User: What is the target, and where is the site?

Advisor: It is an N-acetyltransferase domain-containing protein from Bacteroidota, possibly just one domain of it. The site is a mainly helical surface with adjoining loops. All structures and outcomes here come from evaluating computer-built interfaces, not from measurement.

User: The target sequence is: MKEIPHEIRHNEKNMRFEVEEAGEVAHLEYRLYKGDMALMHTEVPSALEGKGVASALVKYAFAYAAAHHLPVMVYCPYVAAFIQRHPEYQAQVDTKNNRS

The starting nanobody, numbered sequentially, is: EVQLVESGGGLVQPGGSLRLSCAASDYTLSTRPMGWYRQAPGKGREFVAAITLDGFAIYADSVKGRFTISRDNSKNTVYLQMNSLRAEDTAVYYCAALRLGRGEPDYWGQGTQVTVSS

Predicted complex (target, then binder):
Amino acid sequence: MKEIPHEIRHNEKNMRFEVEEAGEVAHLEYRLYKGDMALMHTEVPSALEGKGVASALVKYAFAYAAAHHLPVMVYCPYVAAFIQRHPEYQAQVDTKNNRS
Amino acid sequence: EVQLVESGGGLVQPGGSLRLSCAASDYTLSTRPMGWYRQAPGKGREFVAAITLDGFAIYADSVKGRFTISRDNSKNTVYLQMNSLRAEDTAVYYCAALRLGRGEPDYWGQGTQVTVSS
């Protein structure tokens, strides 16, 4: 399945990566803990389901963290499941959660 | 042994263009996120651009619209096309092999000098 690109907005004030379409907002929430980026929650309104929005948010968050040298901790169940379902990500991901 | 080797740097006038290359040995670039960083004299190393596992790009605000990161899997090479160069783009440019979720790259290249001056 080809992923359709989405324009992702980084809402730094609310610590979210967002996609907004037709007045609906999907987001991936994070928190910063001593320089680590903790991925907390993914929310996609029903109107935006089935468009690859959640996947795009996860991919962007990992790319952003890697680009900015932020270690990642995964608490969001969607993000954890995403990694397990994508072998290319499984092979390349080294979060603090899985380095114990 | 993994090696990342940058090339394509040089002296260029303001407004000019350069294309940097990052070739890898013992490391397959097509399955990895890759980044370009730069370090000007007396400054820390700063983010320039990254290309994700899926091939889409993220840019620092200072280069957005002027630089393009791309990948040629057949040559195991990542590129940085730099257009509309300015004096503040003068720096040593490094490519890096990124690891998702980790706070530091797995590998760095040796760097290539880009100088923008009239």

How do they meet?

Advisor: The binder's CDR2 lies against target K59, Y60, A63 and Y89. CDR1 reaches target Q92, CDR3 runs along Q92 to D94, and framework residues cover target A67 and H69. This is the first baseline, meaning the best design so far.

User: What does D54F in CDR2 do?

Advisor: It is predicted to be severely damaging. Binder D54 forms a salt bridge with target K59, and the mutant has no reliable pose. Phenylalanine adds bulk and removes the charge, which probably costs an anchor.

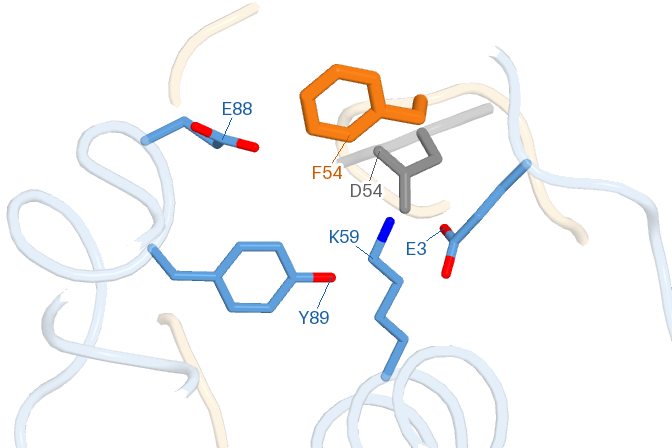
D54F overlaid on the baseline pose near target K59, E88 and Y89, with the old side chain gray, the new one orange and target residues blue. These views use one predicted model apiece and draw its polar contacts as dashes; some don't hold up in repeat predictions, and the text doesn't count them.

User: What about P33F, L53H and L100V, one in each CDR?

Advisor: This mutant ranks higher and becomes the baseline. Binder P33 has no consistent contact, whereas F33 rests against target F62, A63, Y89 and Q92, its backbone hydrogen-bonding to Q92. Binder H53 keeps target Y89, adds E88 and hydrogen-bonds to Q92, while the smaller V100 gives up Y89. An aromatic ring plausibly suits this largely nonpolar patch, though the three substitutions share the credit.

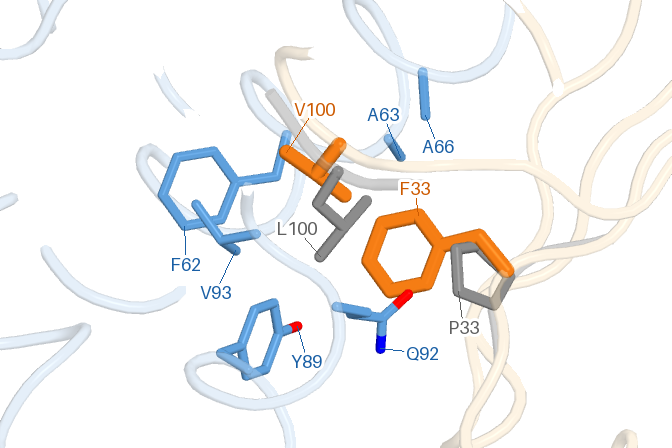
P33F and L100V among target F62, A63, Y89, Q92 and V93.

User: And D54I with G101T?

Advisor: The pair ranks far lower, with no dependable pose. Isoleucine cannot pair with target K59, and threonine may constrain CDR3 where binder G101 makes a backbone hydrogen bond to target V72.

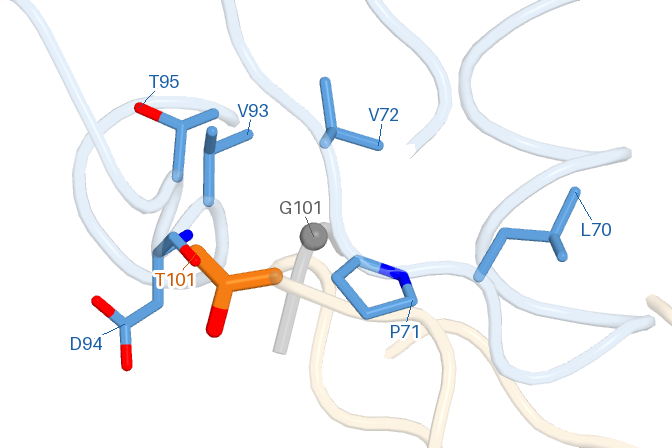
G101T overlaid on the baseline pose near target P71, V72 and D94.

User: How do D54Q, R102P and G103N fare?

Advisor: They are predicted to be highly damaging, and the pose is uncertain. Two salt bridges become impossible: binder D54 to target K59, and binder R102 to target D94. Binder G103 only grazes the target, so its part is unclear.

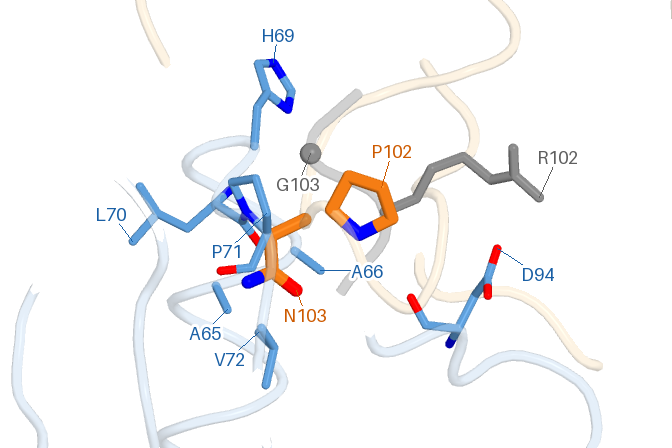
R102P and G103N overlaid on the baseline pose near target H69, P71 and D94.

User: What happens with A50P in CDR2?

Advisor: It ranks much lower. Alanine just brushes target A67, and proline sits against both A63 and A67. However, binder T31 and F33 lose their backbone hydrogen bonds to target Q92. Proline may distort the strand supporting the binding surface.

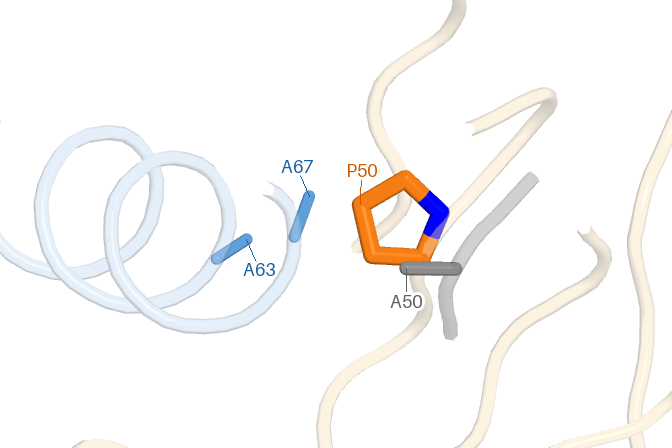
A50P beside target A63 and A67.

User: What about F56E and Y59V, both in CDR2?

Advisor: The combination is predicted to be very damaging. Binder F56 normally rests on target Y60, but the pose changes and E56 forms a salt bridge with target R31. Binder position 59 has no consistent contact either way. The new charge pair appears a poor replacement for aromatic packing.

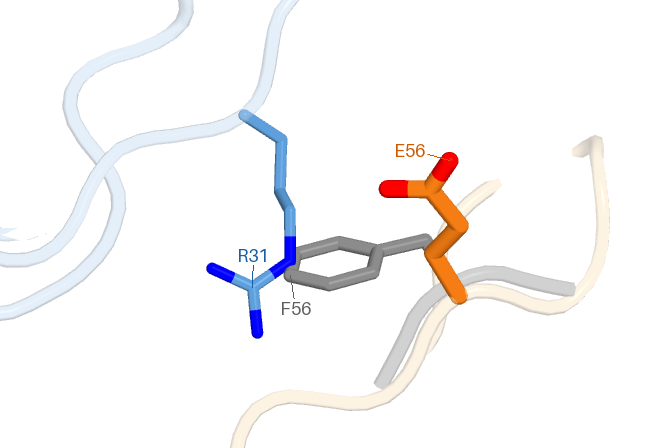
F56E near target R31, with the old binder laid onto the mutant's pose.

User: And T31Y with D54L?

Advisor: This mutant falls far lower in the ranking and lacks a convincing pose. Tyrosine adds bulk where the backbone of binder T31 bonds to target Q92, but losing the charge opposite target K59 could be explanation enough.

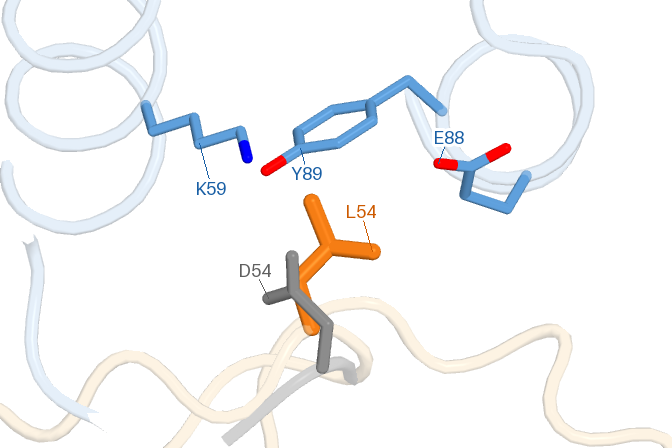
D54L overlaid on the baseline pose near target K59, E88 and Y89.

User: What do F33Q and A57Y do?

Advisor: They are predicted to be strongly damaging, leaving the pose unresolved. Polar glutamine probably cannot replace the binder's ring against target F62, A63 and Y89. Binder A57 has no regular contact, but its substitution may also contribute.

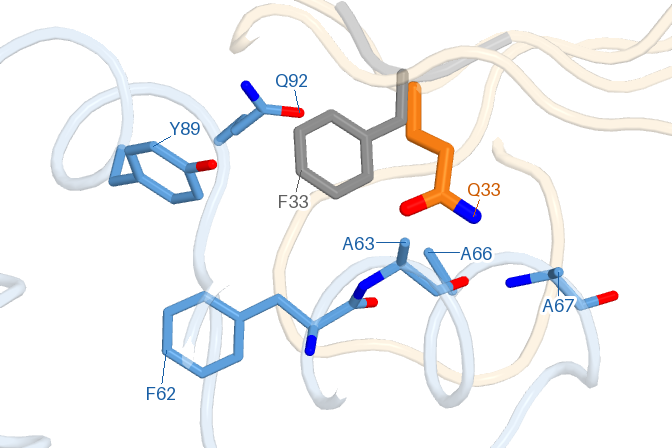
F33Q overlaid on the baseline pose near target F62, A63, Y89 and Q92.

User: How about I51F in CDR2?

Advisor: It ranks far lower, with no trustworthy pose. Binder I51 makes no lasting target contact, so contacts do not explain this. A larger side chain might disturb the nanobody's own packing.

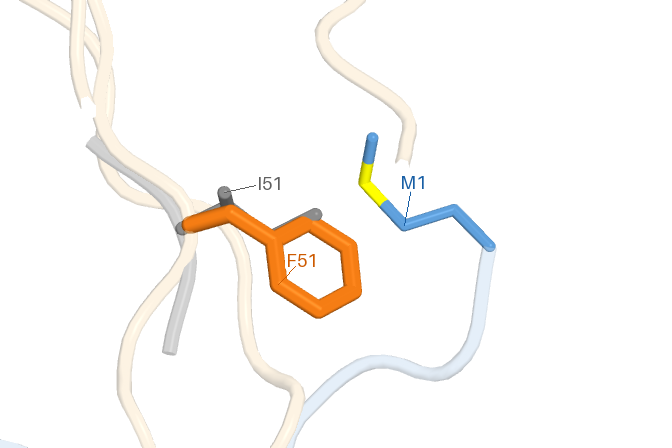
I51F overlaid on the baseline pose, with target M1.

User: What does R99G in CDR3 do?

Advisor: It is predicted to be advantageous and joins the baseline. Arginine lies against target D94, while glycine only skims Q92. Elsewhere, binder T52 gains contact with target A63 and Y89, and binder D54 with Y89. The backbone bonds from binder T31 and F33 to target Q92 disappear, as does the contact of binder V100 with target F62. Removing the long side chain may let the nanobody settle closer around CDR2.

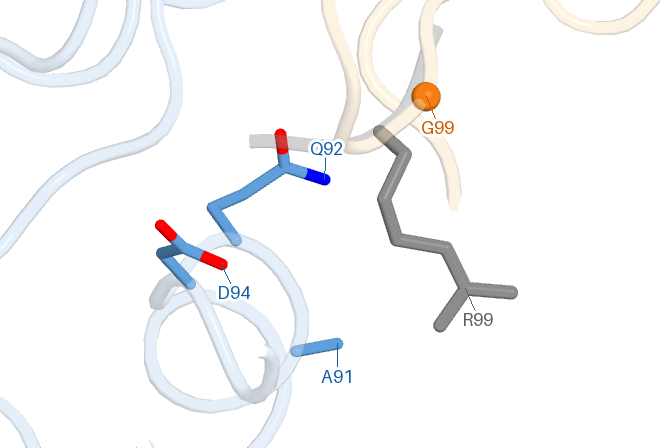
R99G near target A91, Q92 and D94.

User: And T31G with G101S?

Advisor: This mutant ranks higher, so both substitutions carry forward. Neither position has more than a glancing contact before or after. However, the backbone of binder L98 now bonds to target Q92, binder R102 meets target G35, and binder G103 pairs its backbone with that of target H69. Binder F56 loses target A56. The benefit seems indirect, perhaps from a reshaped CDR3.

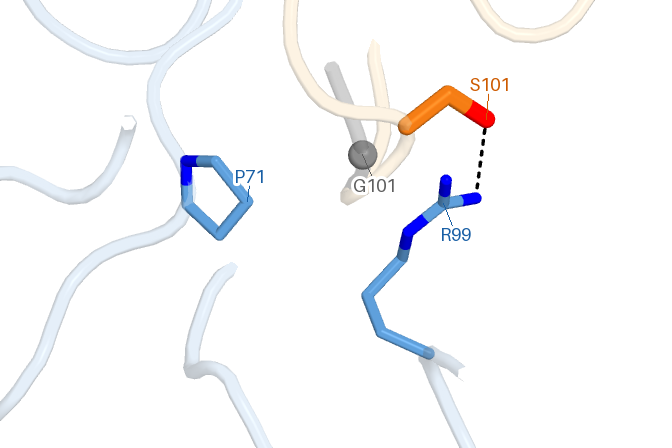
G101S near target P71 and R99.

User: What about H53N and L98T?

Advisor: Together they are predicted to be severely damaging, and no clear pose emerges. Binder H53 covers target E88 and Y89, and binder L98 covers target A66. Smaller polar replacements probably fill these spaces poorly.

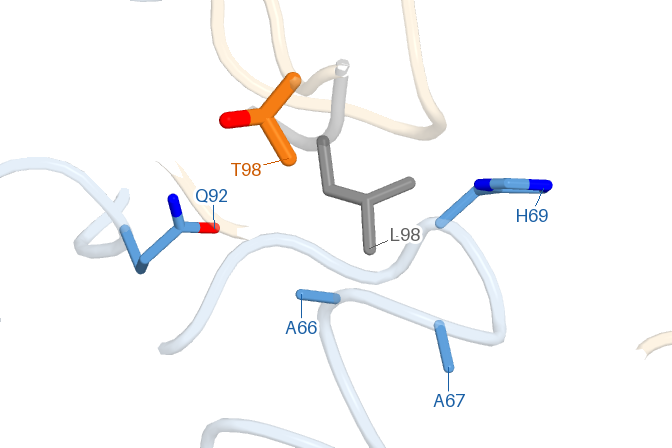
L98T overlaid on the baseline pose near target A66, A67 and Q92.

User: How do F33D, V100D and R102K fare?

Advisor: They rank much lower. In a different pose, binder D33 pairs with target R99 instead of covering the F62 patch. Binder position 100 leaves target P71 and Q92, and K102 lacks arginine's salt bridges to target D36 and D94. Putting charges at two nonpolar packing positions is a likely cause.

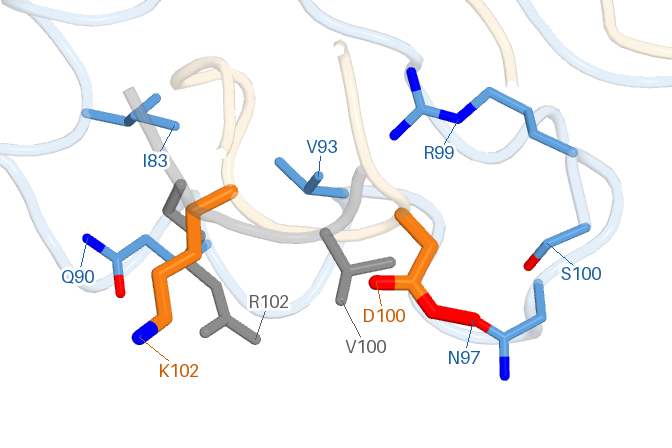
V100D and R102K near target I83, Q90 and N97, with the old binder laid onto the mutant's pose.

User: And T52S with P105L?

Advisor: The predicted effect is very damaging. Binder position 52 loses target A63, position 105 loses target H69, and binder F33 slips off target F62, Y89 and Q92. A new hydrogen bond from binder D106 to target H69 apparently cannot compensate. Threonine's methyl group and proline's rigidity may both help seat the loops.

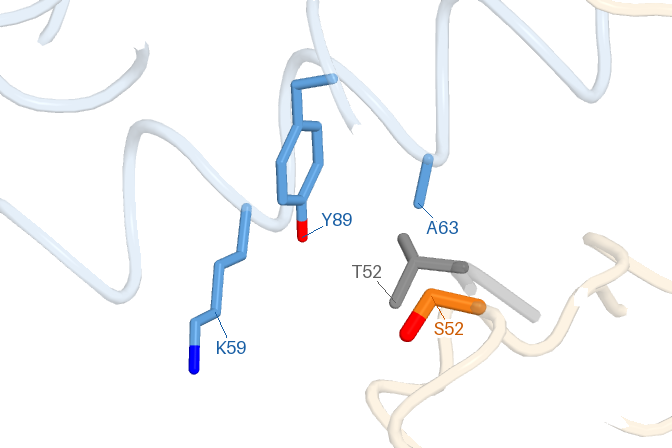
T52S near target K59, A63 and Y89.

User: What does E104T in CDR3 do?

Advisor: It is predicted to be tolerated, ranking about level with the baseline, which keeps E104. Both side chains merely graze target H69, so the charge seems to matter little.

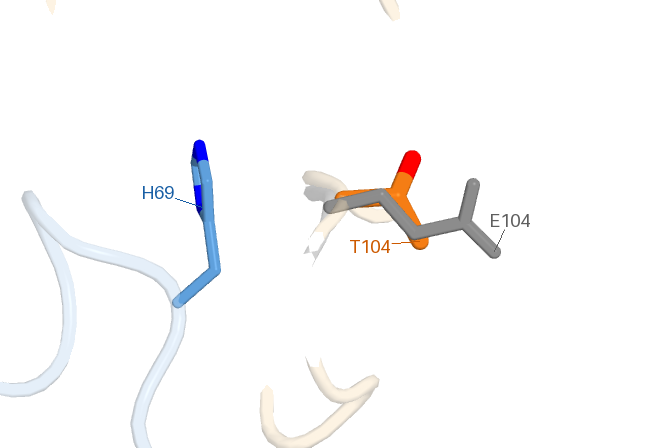
E104T beside target H69.

User: What about D54T, L98Y and V100F?

Advisor: This mutant ranks far lower and has no credible pose. Binder D54 now both pairs with target K59 and hydrogen-bonds to Y89, and threonine lacks its charge. The two rings may also crowd CDR3 against target A66, P71 and Q92.

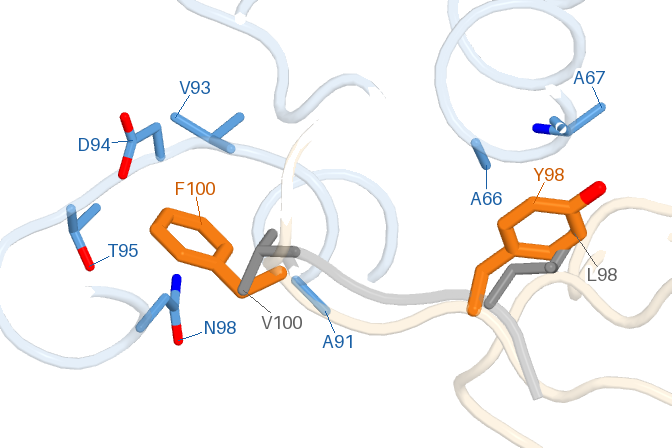
L98Y and V100F overlaid on the baseline pose near target A66, V93 and D94.

User: And F56M with I58Q?

Advisor: They are predicted to be highly damaging, with the pose left in doubt. Binder F56 and I58 together cover target K59, Y60, A63 and Y64. Flexible methionine and polar glutamine probably match this nonpolar helix face less well.

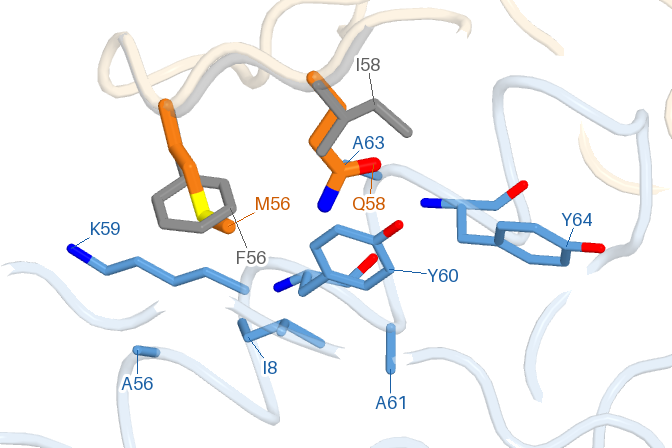
F56M and I58Q overlaid on the baseline pose near target K59, Y60, A63 and Y64.

User: What happens with D54R?

Advisor: It ranks far lower, without a reliable pose. Arginine would put a positive charge beside target K59, likely turning attraction into repulsion and disrupting the hydrogen bond to target Y89.

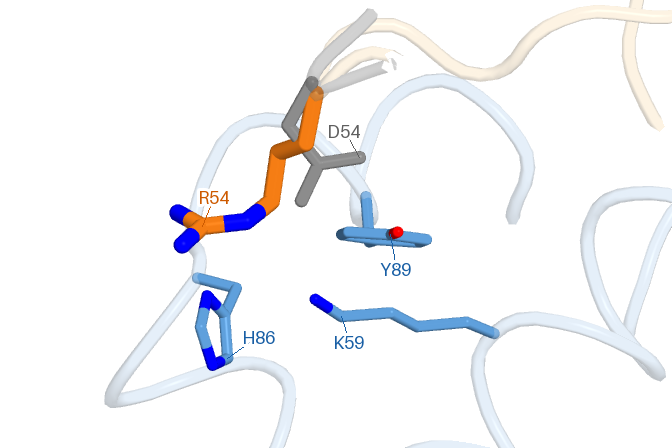
D54R overlaid on the baseline pose near target K59, H86 and Y89.

User: Which design is best overall?

Advisor: The one carrying T31G, P33F, L53H, R99G, L100V and G101S. It ranks far higher than the start, and its interface is predicted with confidence.

Its sequence is: EVQLVESGGGLVQPGGSLRLSCAASDYTLSGRFMGWYRQAPGKGREFVAAITHDGFAIYADSVKGRFTISRDNSKNTVYLQMNSLRAEDTAVYYCAALGVSRGEPDYWGQGTQVTVSS

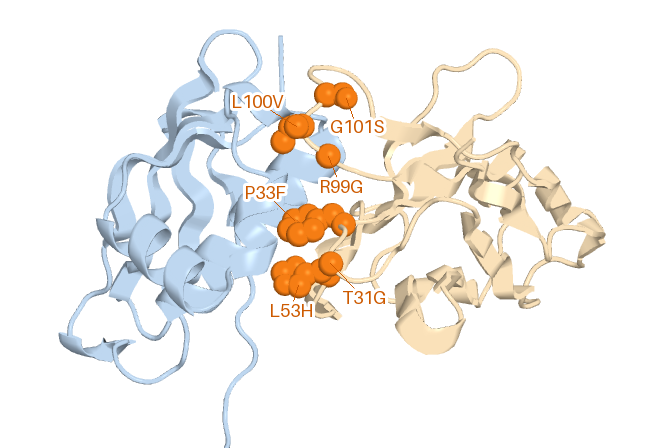
The final complex, with the target pale blue, the binder pale orange and side chains that differ from the start as orange spheres.

User: What does this target want from a binder?

Advisor: The predictions favor aspartate at binder position 54, facing target K59 and Y89. Every mutant replacing it ranks far lower, including two single substitutions.

They also favor nonpolar cover for the helices: aromatic F33 against target F62, A63, A66 and Y89, F56 and I58 around target Y60, and L98 on target A66. Binder T52 and H53 extend this surface, while framework Y37 and F47 meet target A67 and H69.

In CDR3, the favored pattern is glycine at 99, compact V100, R102 pairing with target D36 and D94, and G103 and P105 against target H69. Position 104 appears more permissive.

The predictions argue against proline at binder position 50, extra bulk at 51, and polar or charged replacements for the nonpolar packing residues, although that last lesson rests on combined substitutions.